Scientist: How does a small helical binder cover a hydrophobic patch while also satisfying the charges and exposed backbone of the loops beside it? That is the problem at this site on a transposase family protein from Mycobacteriales.

The target sequence, possibly a single domain, is: MKPTGNLVADTICRTAEIGLAITGAADAGPLTIIEATPVAVIGVCPDCGQPGKLRDHTTRQLVDLPVVGFPTRLHVKVPRFRCTAASCKRKIFQESLTCADDGSKLTYRVTRWILQRLAIDRMSVSATAKALG

The starting 78-residue minibinder is: QNLLELLKDFLDALEEAIKEGKSLEDLEKIKKDFLAIVEKYFEEDDDDDDDFMSKRDVLKIAEELYEWAVEKWEERNQ

Colleague: It divides the work. Binder helices 1 and 3 meet the target's helical I114, L115 and L118, while an acidic binder loop and the start of helix 3 face the target loop from D101 to L106. Every structure and effect here is computed, not measured, and rests on how a structure prediction model rates the interface.

Scientist: Each round is compared with the current lead, the best design so far. What does D12Y/S54E do?

Colleague: It scores far below the starting design. In helix 1, D12 forms a salt bridge with target R122, which the neutral tyrosine only grazes. Loop position 54 rests against target K105 as either serine or glutamate. The lost charge pair is a plausible cause, though neither mutation is tested alone.

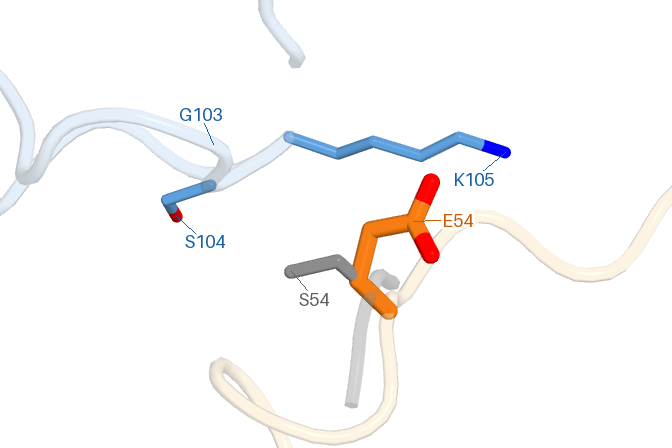
S54E beside target G103, S104 and K105, with the old side chain gray, the new one orange and target residues blue. In every panel, a dashed line is a polar contact in that particular model; the description keeps to bonds found in a majority of the models.

Scientist: What about replacing two lysines, with K8L/K60L?

Colleague: That is predicted to be damaging. L8 removes a positive charge near target R122 and meets V125, which looks helpful. In helix 3, however, L60 puts a hydrocarbon against target D101, and binder R56 loses its hydrogen bond to the D102 backbone. Those polar costs may outweigh the gain.

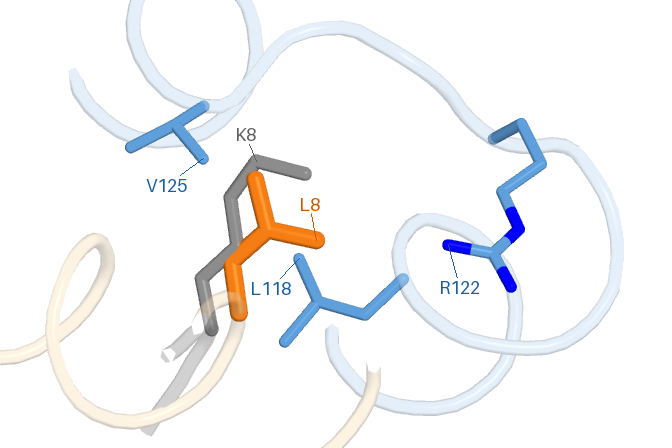
K8L with target L118, R122 and V125.

Scientist: And K8I/L65F?

Colleague: It falls far below the current lead. L65 in helix 3 originally sits against target L115, but the variant cannot be placed reliably, so there are no new contacts to read. Phenylalanine might crowd that spot, or isoleucine might suit helix 1 poorly.

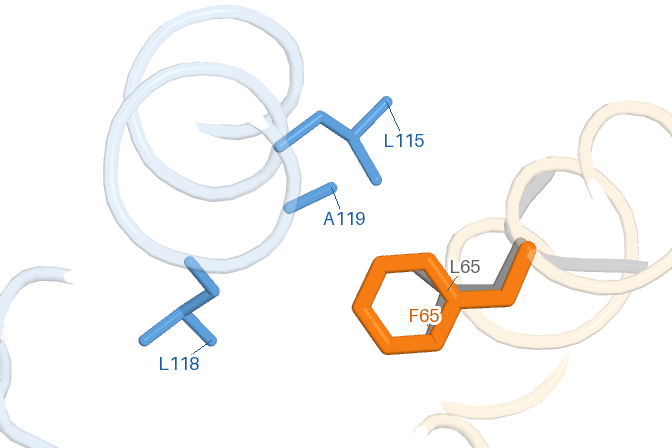
L65F with target L115, L118 and A119.

Scientist: How does D51Y/I61V fare?

Colleague: It scores below the current lead. The binder loop loses the backbone hydrogen bond from position 51 to target K105. In helix 3, I61 spans target I114 and L115, whereas valine, one carbon smaller, reaches only L115. Either loss could contribute.

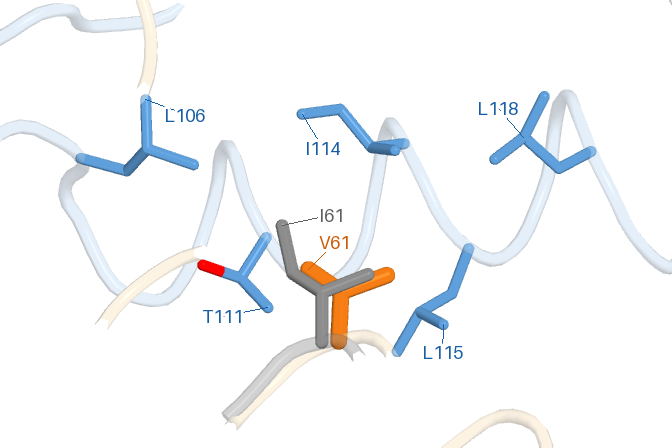
I61V among target L106, T111, I114, L115 and L118.

Scientist: What happens with S54G/I61R?

Colleague: The pair is predicted to be severely damaging, and no dependable arrangement of the complex emerges. Arginine would bring a charge to the nonpolar target I114 and L115, while glycine removes the side chain beside target K105 and may loosen the loop. Both explanations are inferences.

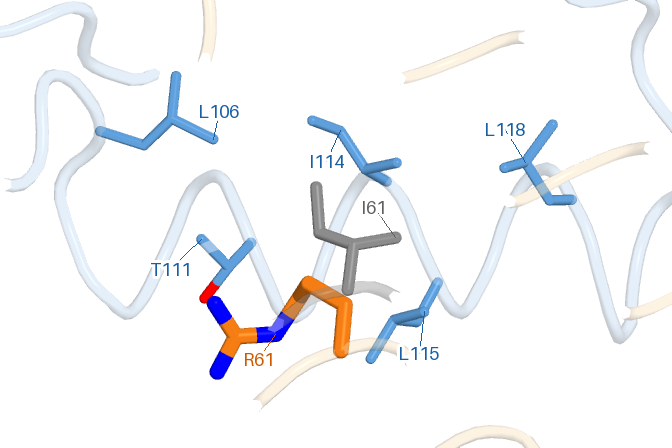
I61R with target L106, T111, I114, L115 and L118.

Scientist: Suppose the mutations are M53A/R56Q.

Colleague: They are predicted to be tolerated, leaving the current lead in place. Alanine in the loop still touches target L106. At the start of helix 3, glutamine gives up arginine's packing and its salt bridge to target D101, but keeps the hydrogen bond to the D102 backbone. Binder I61 also slips off I114. That salt bridge appears dispensable here.

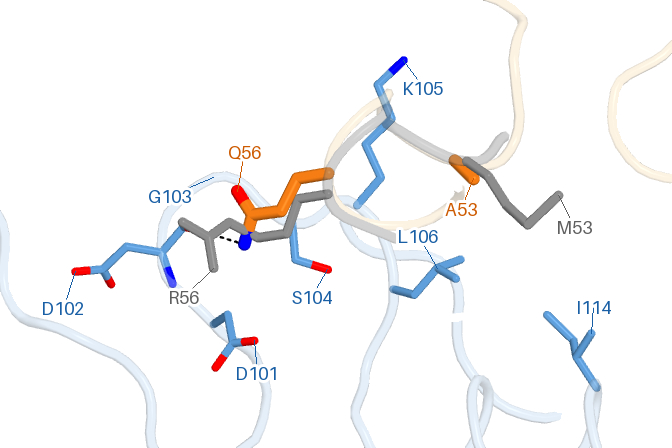
R56Q and M53A with target D101 through L106 and I114.

Scientist: What comes of L11Q/F52R?

Colleague: It scores about level with the current lead and is not kept. Position 11 in helix 1 shifts from target L118 to A119. In the loop, F52 has only glancing contacts, while arginine hydrogen-bonds to the target G133 backbone but nears the like-charged target R73. The bond and the repulsion may cancel.

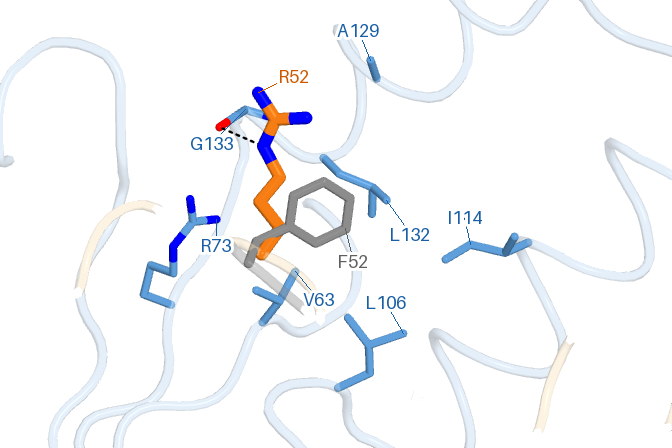
F52R with target residues including R73, L132 and G133.

Scientist: And D51E/D57N?

Colleague: That scores far below the current lead. D57 in helix 3 normally hydrogen-bonds to target S104 and the K105 backbone while lying against L106, and the backbone of D51 also bonds to K105. Both mutations may therefore disturb the same target loop, but the variant's placement is too uncertain to show how.

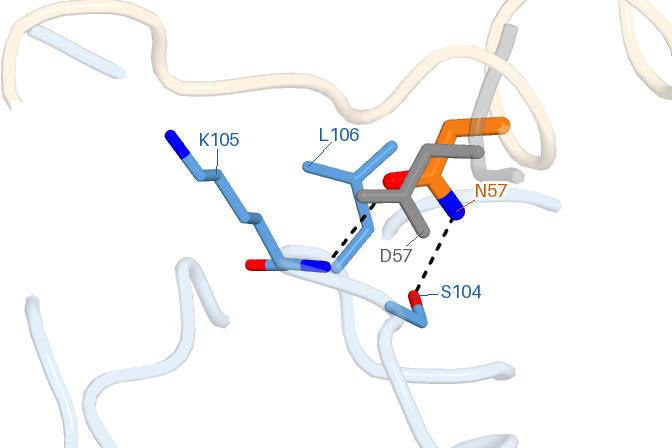
D57N beside target S104, K105 and L106.

Scientist: How about the adjacent pair R56K/D57S?

Colleague: It is predicted to be very damaging, again without a trustworthy structure. Lysine retains the positive charge that faces target D101, whereas serine loses aspartate's charge and reach toward S104 and K105. Since position 56 accepts glutamine in another round, suspicion falls more on D57S.

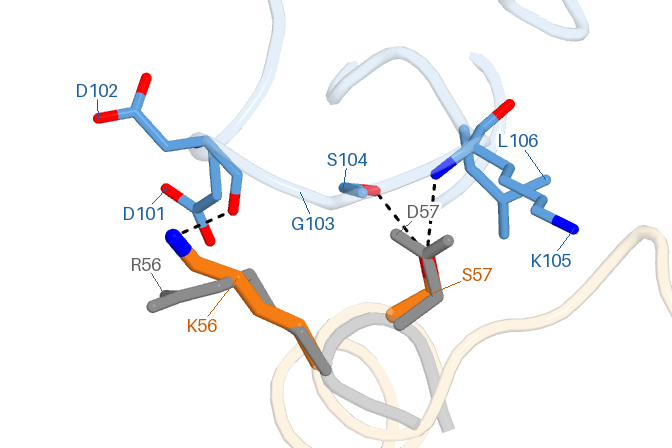
R56K and D57S along the target loop from D101 to L106.

Scientist: What do two alanines do, in D57A/I61A?

Colleague: The design lands far below the current lead. Methyl groups cannot supply D57's side-chain hydrogen bonds or I61's bulk against target I114 and L115. Polar and hydrophobic contacts probably suffer together, although no reliable binding geometry is predicted.

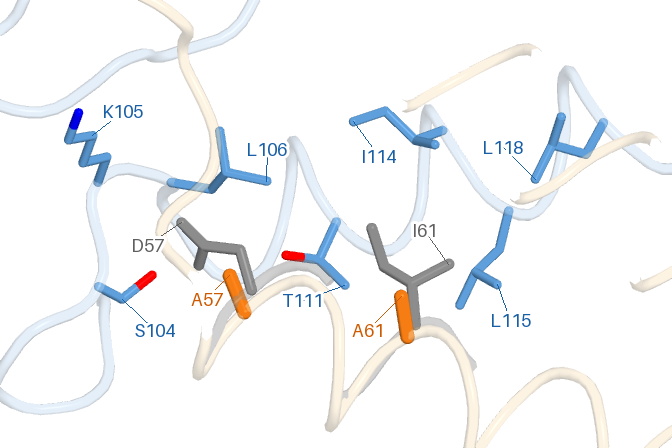
D57A and I61A laid onto the earlier design's pose, with target residues including S104, K105, I114 and L115.

Scientist: What is the result for L7K/D49E?

Colleague: It too is predicted to be strongly damaging. L7 in helix 1 only brushes target L118, D49 in the loop only brushes K105, and neither replacement holds a lasting contact. These small changes do not explain the drop. Perhaps L7 supports the binder's own fold.

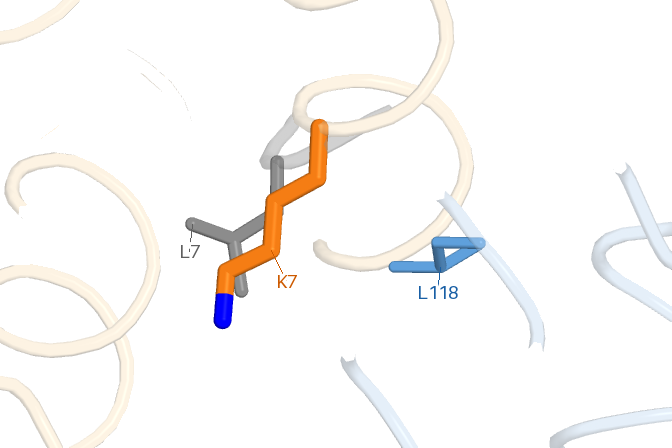
L7K near target L118.

Scientist: And E5Q/R56H?

Colleague: This pair is predicted to be advantageous and becomes the current lead. E5 in helix 1 has no stable target partner, but glutamine settles against V125. Histidine replaces arginine's salt bridge to target D101 with a hydrogen bond, losing the D102 bond but staying against D101, G103 and S104. A neutral side chain may suit the valine, and a compact ring may suit the loop, but the credit cannot be divided.

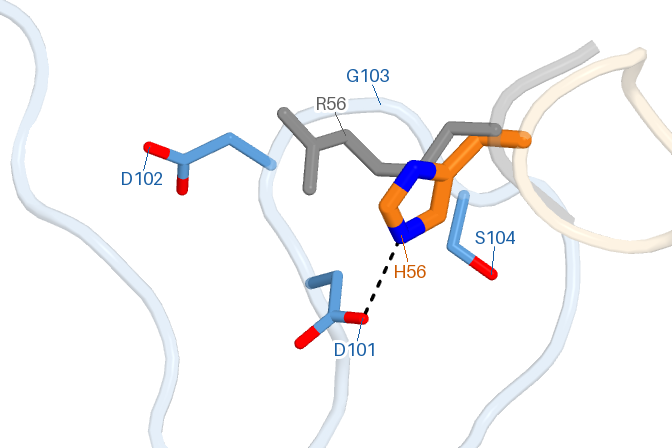
R56H with target D101, D102, G103 and S104.

Scientist: With Q5 and H56 carried forward, what does L11I/F52Q do?

Colleague: It scores about the same, so the current lead stands. L11 now meets target L118 and A119, and isoleucine largely withdraws. Glutamine exchanges F52's contact with target L132 for a hydrogen bond to the G133 backbone. Elsewhere, binder L4 trades V125 for I114, L65 gains A119 and H56 loses G103, so gains may offset losses.

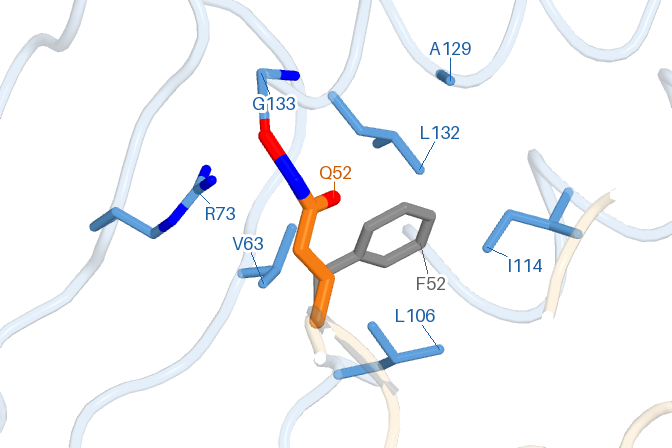
F52Q with target residues including A129, L132 and G133.

Scientist: How does K31H/D47E compare?

Colleague: It is predicted to be tolerated, but is not adopted. Position 31 lies in helix 2 and position 47 in the acidic loop. Neither engages the target consistently before or after, which fits the lack of change.

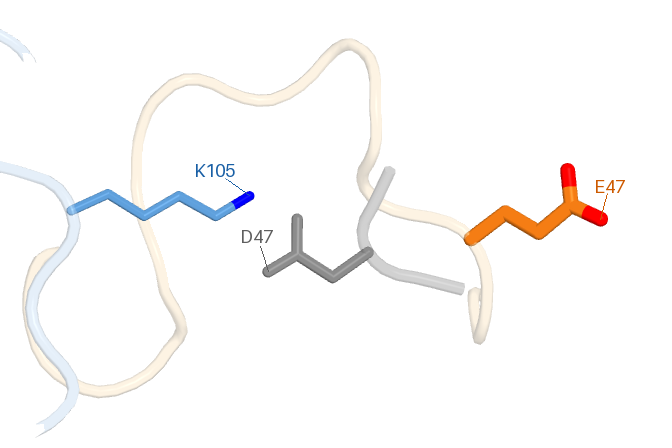
D47E with target K105.

Scientist: What about Q5M/I61V?

Colleague: It scores below the current lead. Methionine preserves the contact with target V125. I61 now covers target T111, I114 and L115, but valine retains only L115, and binder H56 loses G103. Both rounds containing I61V decline, suggesting that isoleucine's extra reach matters, though each includes another mutation.

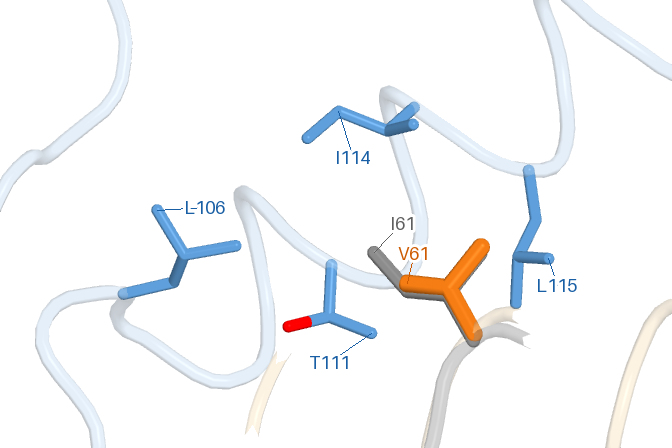
I61V with target L106, T111, I114 and L115.

Scientist: At the binder's N-terminus, what does Q1L/L4S do?

Colleague: The predicted effect is severely damaging. L4 in helix 1 nestles among target L118, V125, T128 and A129, while the small, polar serine keeps only V125. Binder Q5 and K8 lose V125 and L11 loses A119, although F52 and L65 gain contacts. Q1 hardly reaches the target and L1 has no regular partner, so losing L4's hydrophobic bulk is the likelier cause.

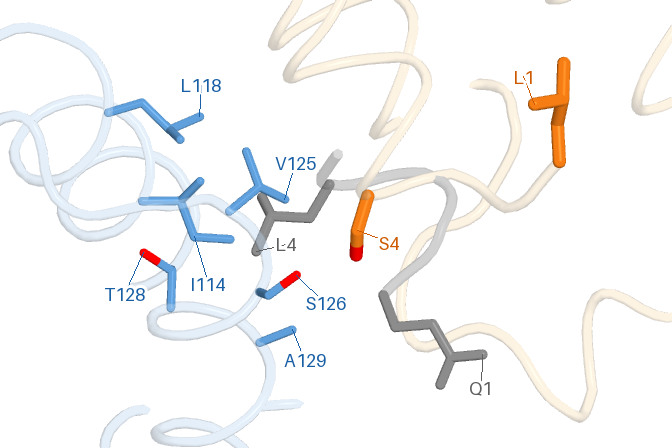
L4S and Q1L with target residues including L118, V125, T128 and A129.

Scientist: And the combination D47E/D57N?

Colleague: It scores far below the current lead. Position 47 still has no persistent contact, and D47E is tolerated alongside K31H, which points to D57N. Yet asparagine keeps the hydrogen bonds to target S104 and K105, so its own contacts do not explain the result. Elsewhere, binder Q5 loses V125 and I61 loses I114. A charged carboxylate may accept those bonds more strongly than an amide, an inference consistent with the serine and alanine rounds.

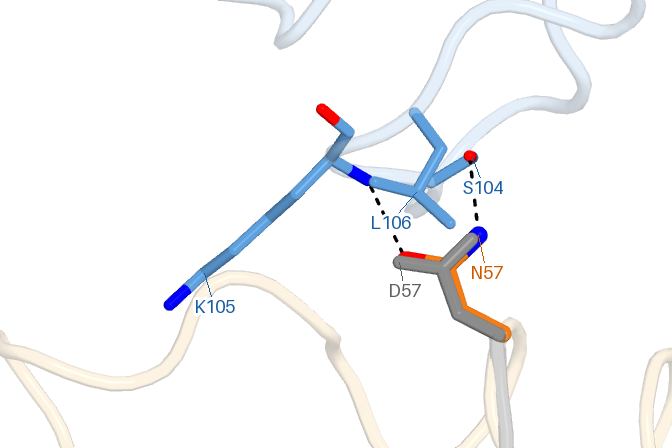
D57N with target S104, K105 and L106.

Scientist: What follows from L4P/L7Y?

Colleague: It is predicted to be highly damaging. Of L4's target partners, proline retains only V125. Tyrosine also reaches V125 and binder L65 gains L118, but Q5 and K8 lose V125 and L11 leaves L118. As with serine, the leucine's place seems underfilled, and proline may also reshape the start of the helix.

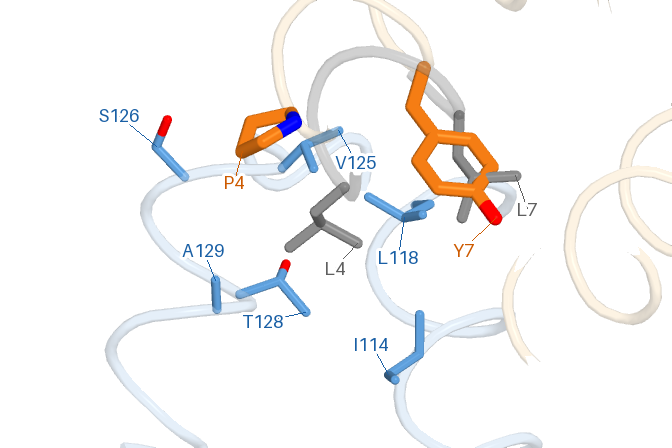
L4P and L7Y with target I114, L118, V125, S126, T128 and A129.

Scientist: How does F52L/W68Y fare?

Colleague: It scores above the current lead and replaces it. Leucine preserves the loop's contact with target L132. In helix 3, W68 simply lies against target A119, while tyrosine also reaches I120 and hydrogen-bonds to the A119 backbone. Binder L4 trades V125 for I114, and H56 loses G103. A ring bearing a hydroxyl plausibly suits this mix of hydrocarbon and backbone, although F52L may contribute too.

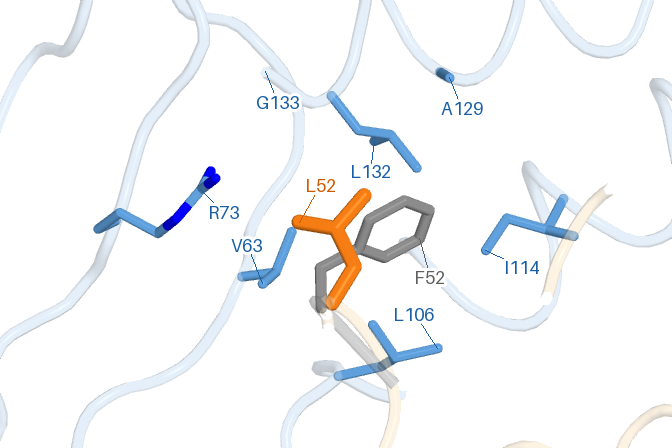
F52L with target V63, R73, L106, I114, A129, L132 and G133.

Scientist: Which design is best overall?

Colleague: The one carrying E5Q/F52L/R56H/W68Y, which scores far above the start and has a confidently predicted interface.

Its sequence is: QNLLQLLKDFLDALEEAIKEGKSLEDLEKIKKDFLAIVEKYFEEDDDDDDDLMSKHDVLKIAEELYEYAVEKWEERNQ

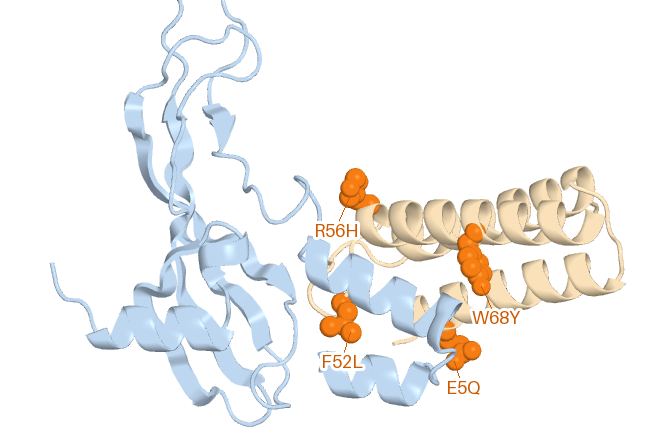
The whole final complex, with the target pale blue, the binder pale orange and side chains that differ from the start as orange spheres.

Scientist: So what does this target want from a binder?

Colleague: The predictions favor substantial aliphatic side chains against the target's helices: L4 at I114, T128 and A129, and I61 at I114 and L115, with L65 alongside. At the target loop, they favor aspartate at binder position 57, bonding to S104 and the K105 backbone, near the backbone bonds from binder D48 and D51 to K105.

Around that core, two pairs are favored, each judged only as a pair. Q5 at target V125 comes with H56 at D101, and L52 at target L132 comes with Y68 at A119 and I120. The best model also has salt bridges from binder E15 to R122 and from K60 to D101. Binder positions 11, 52, 53 and 56 appear to accept varied chemistry.

With the caution that every mutation has a partner, the predictions argue against neutralizing D57, shrinking or charging I61, and putting serine or proline at position 4. They also suggest leaving binder L7 and D12 alone, even though neither is a main contact in the best design.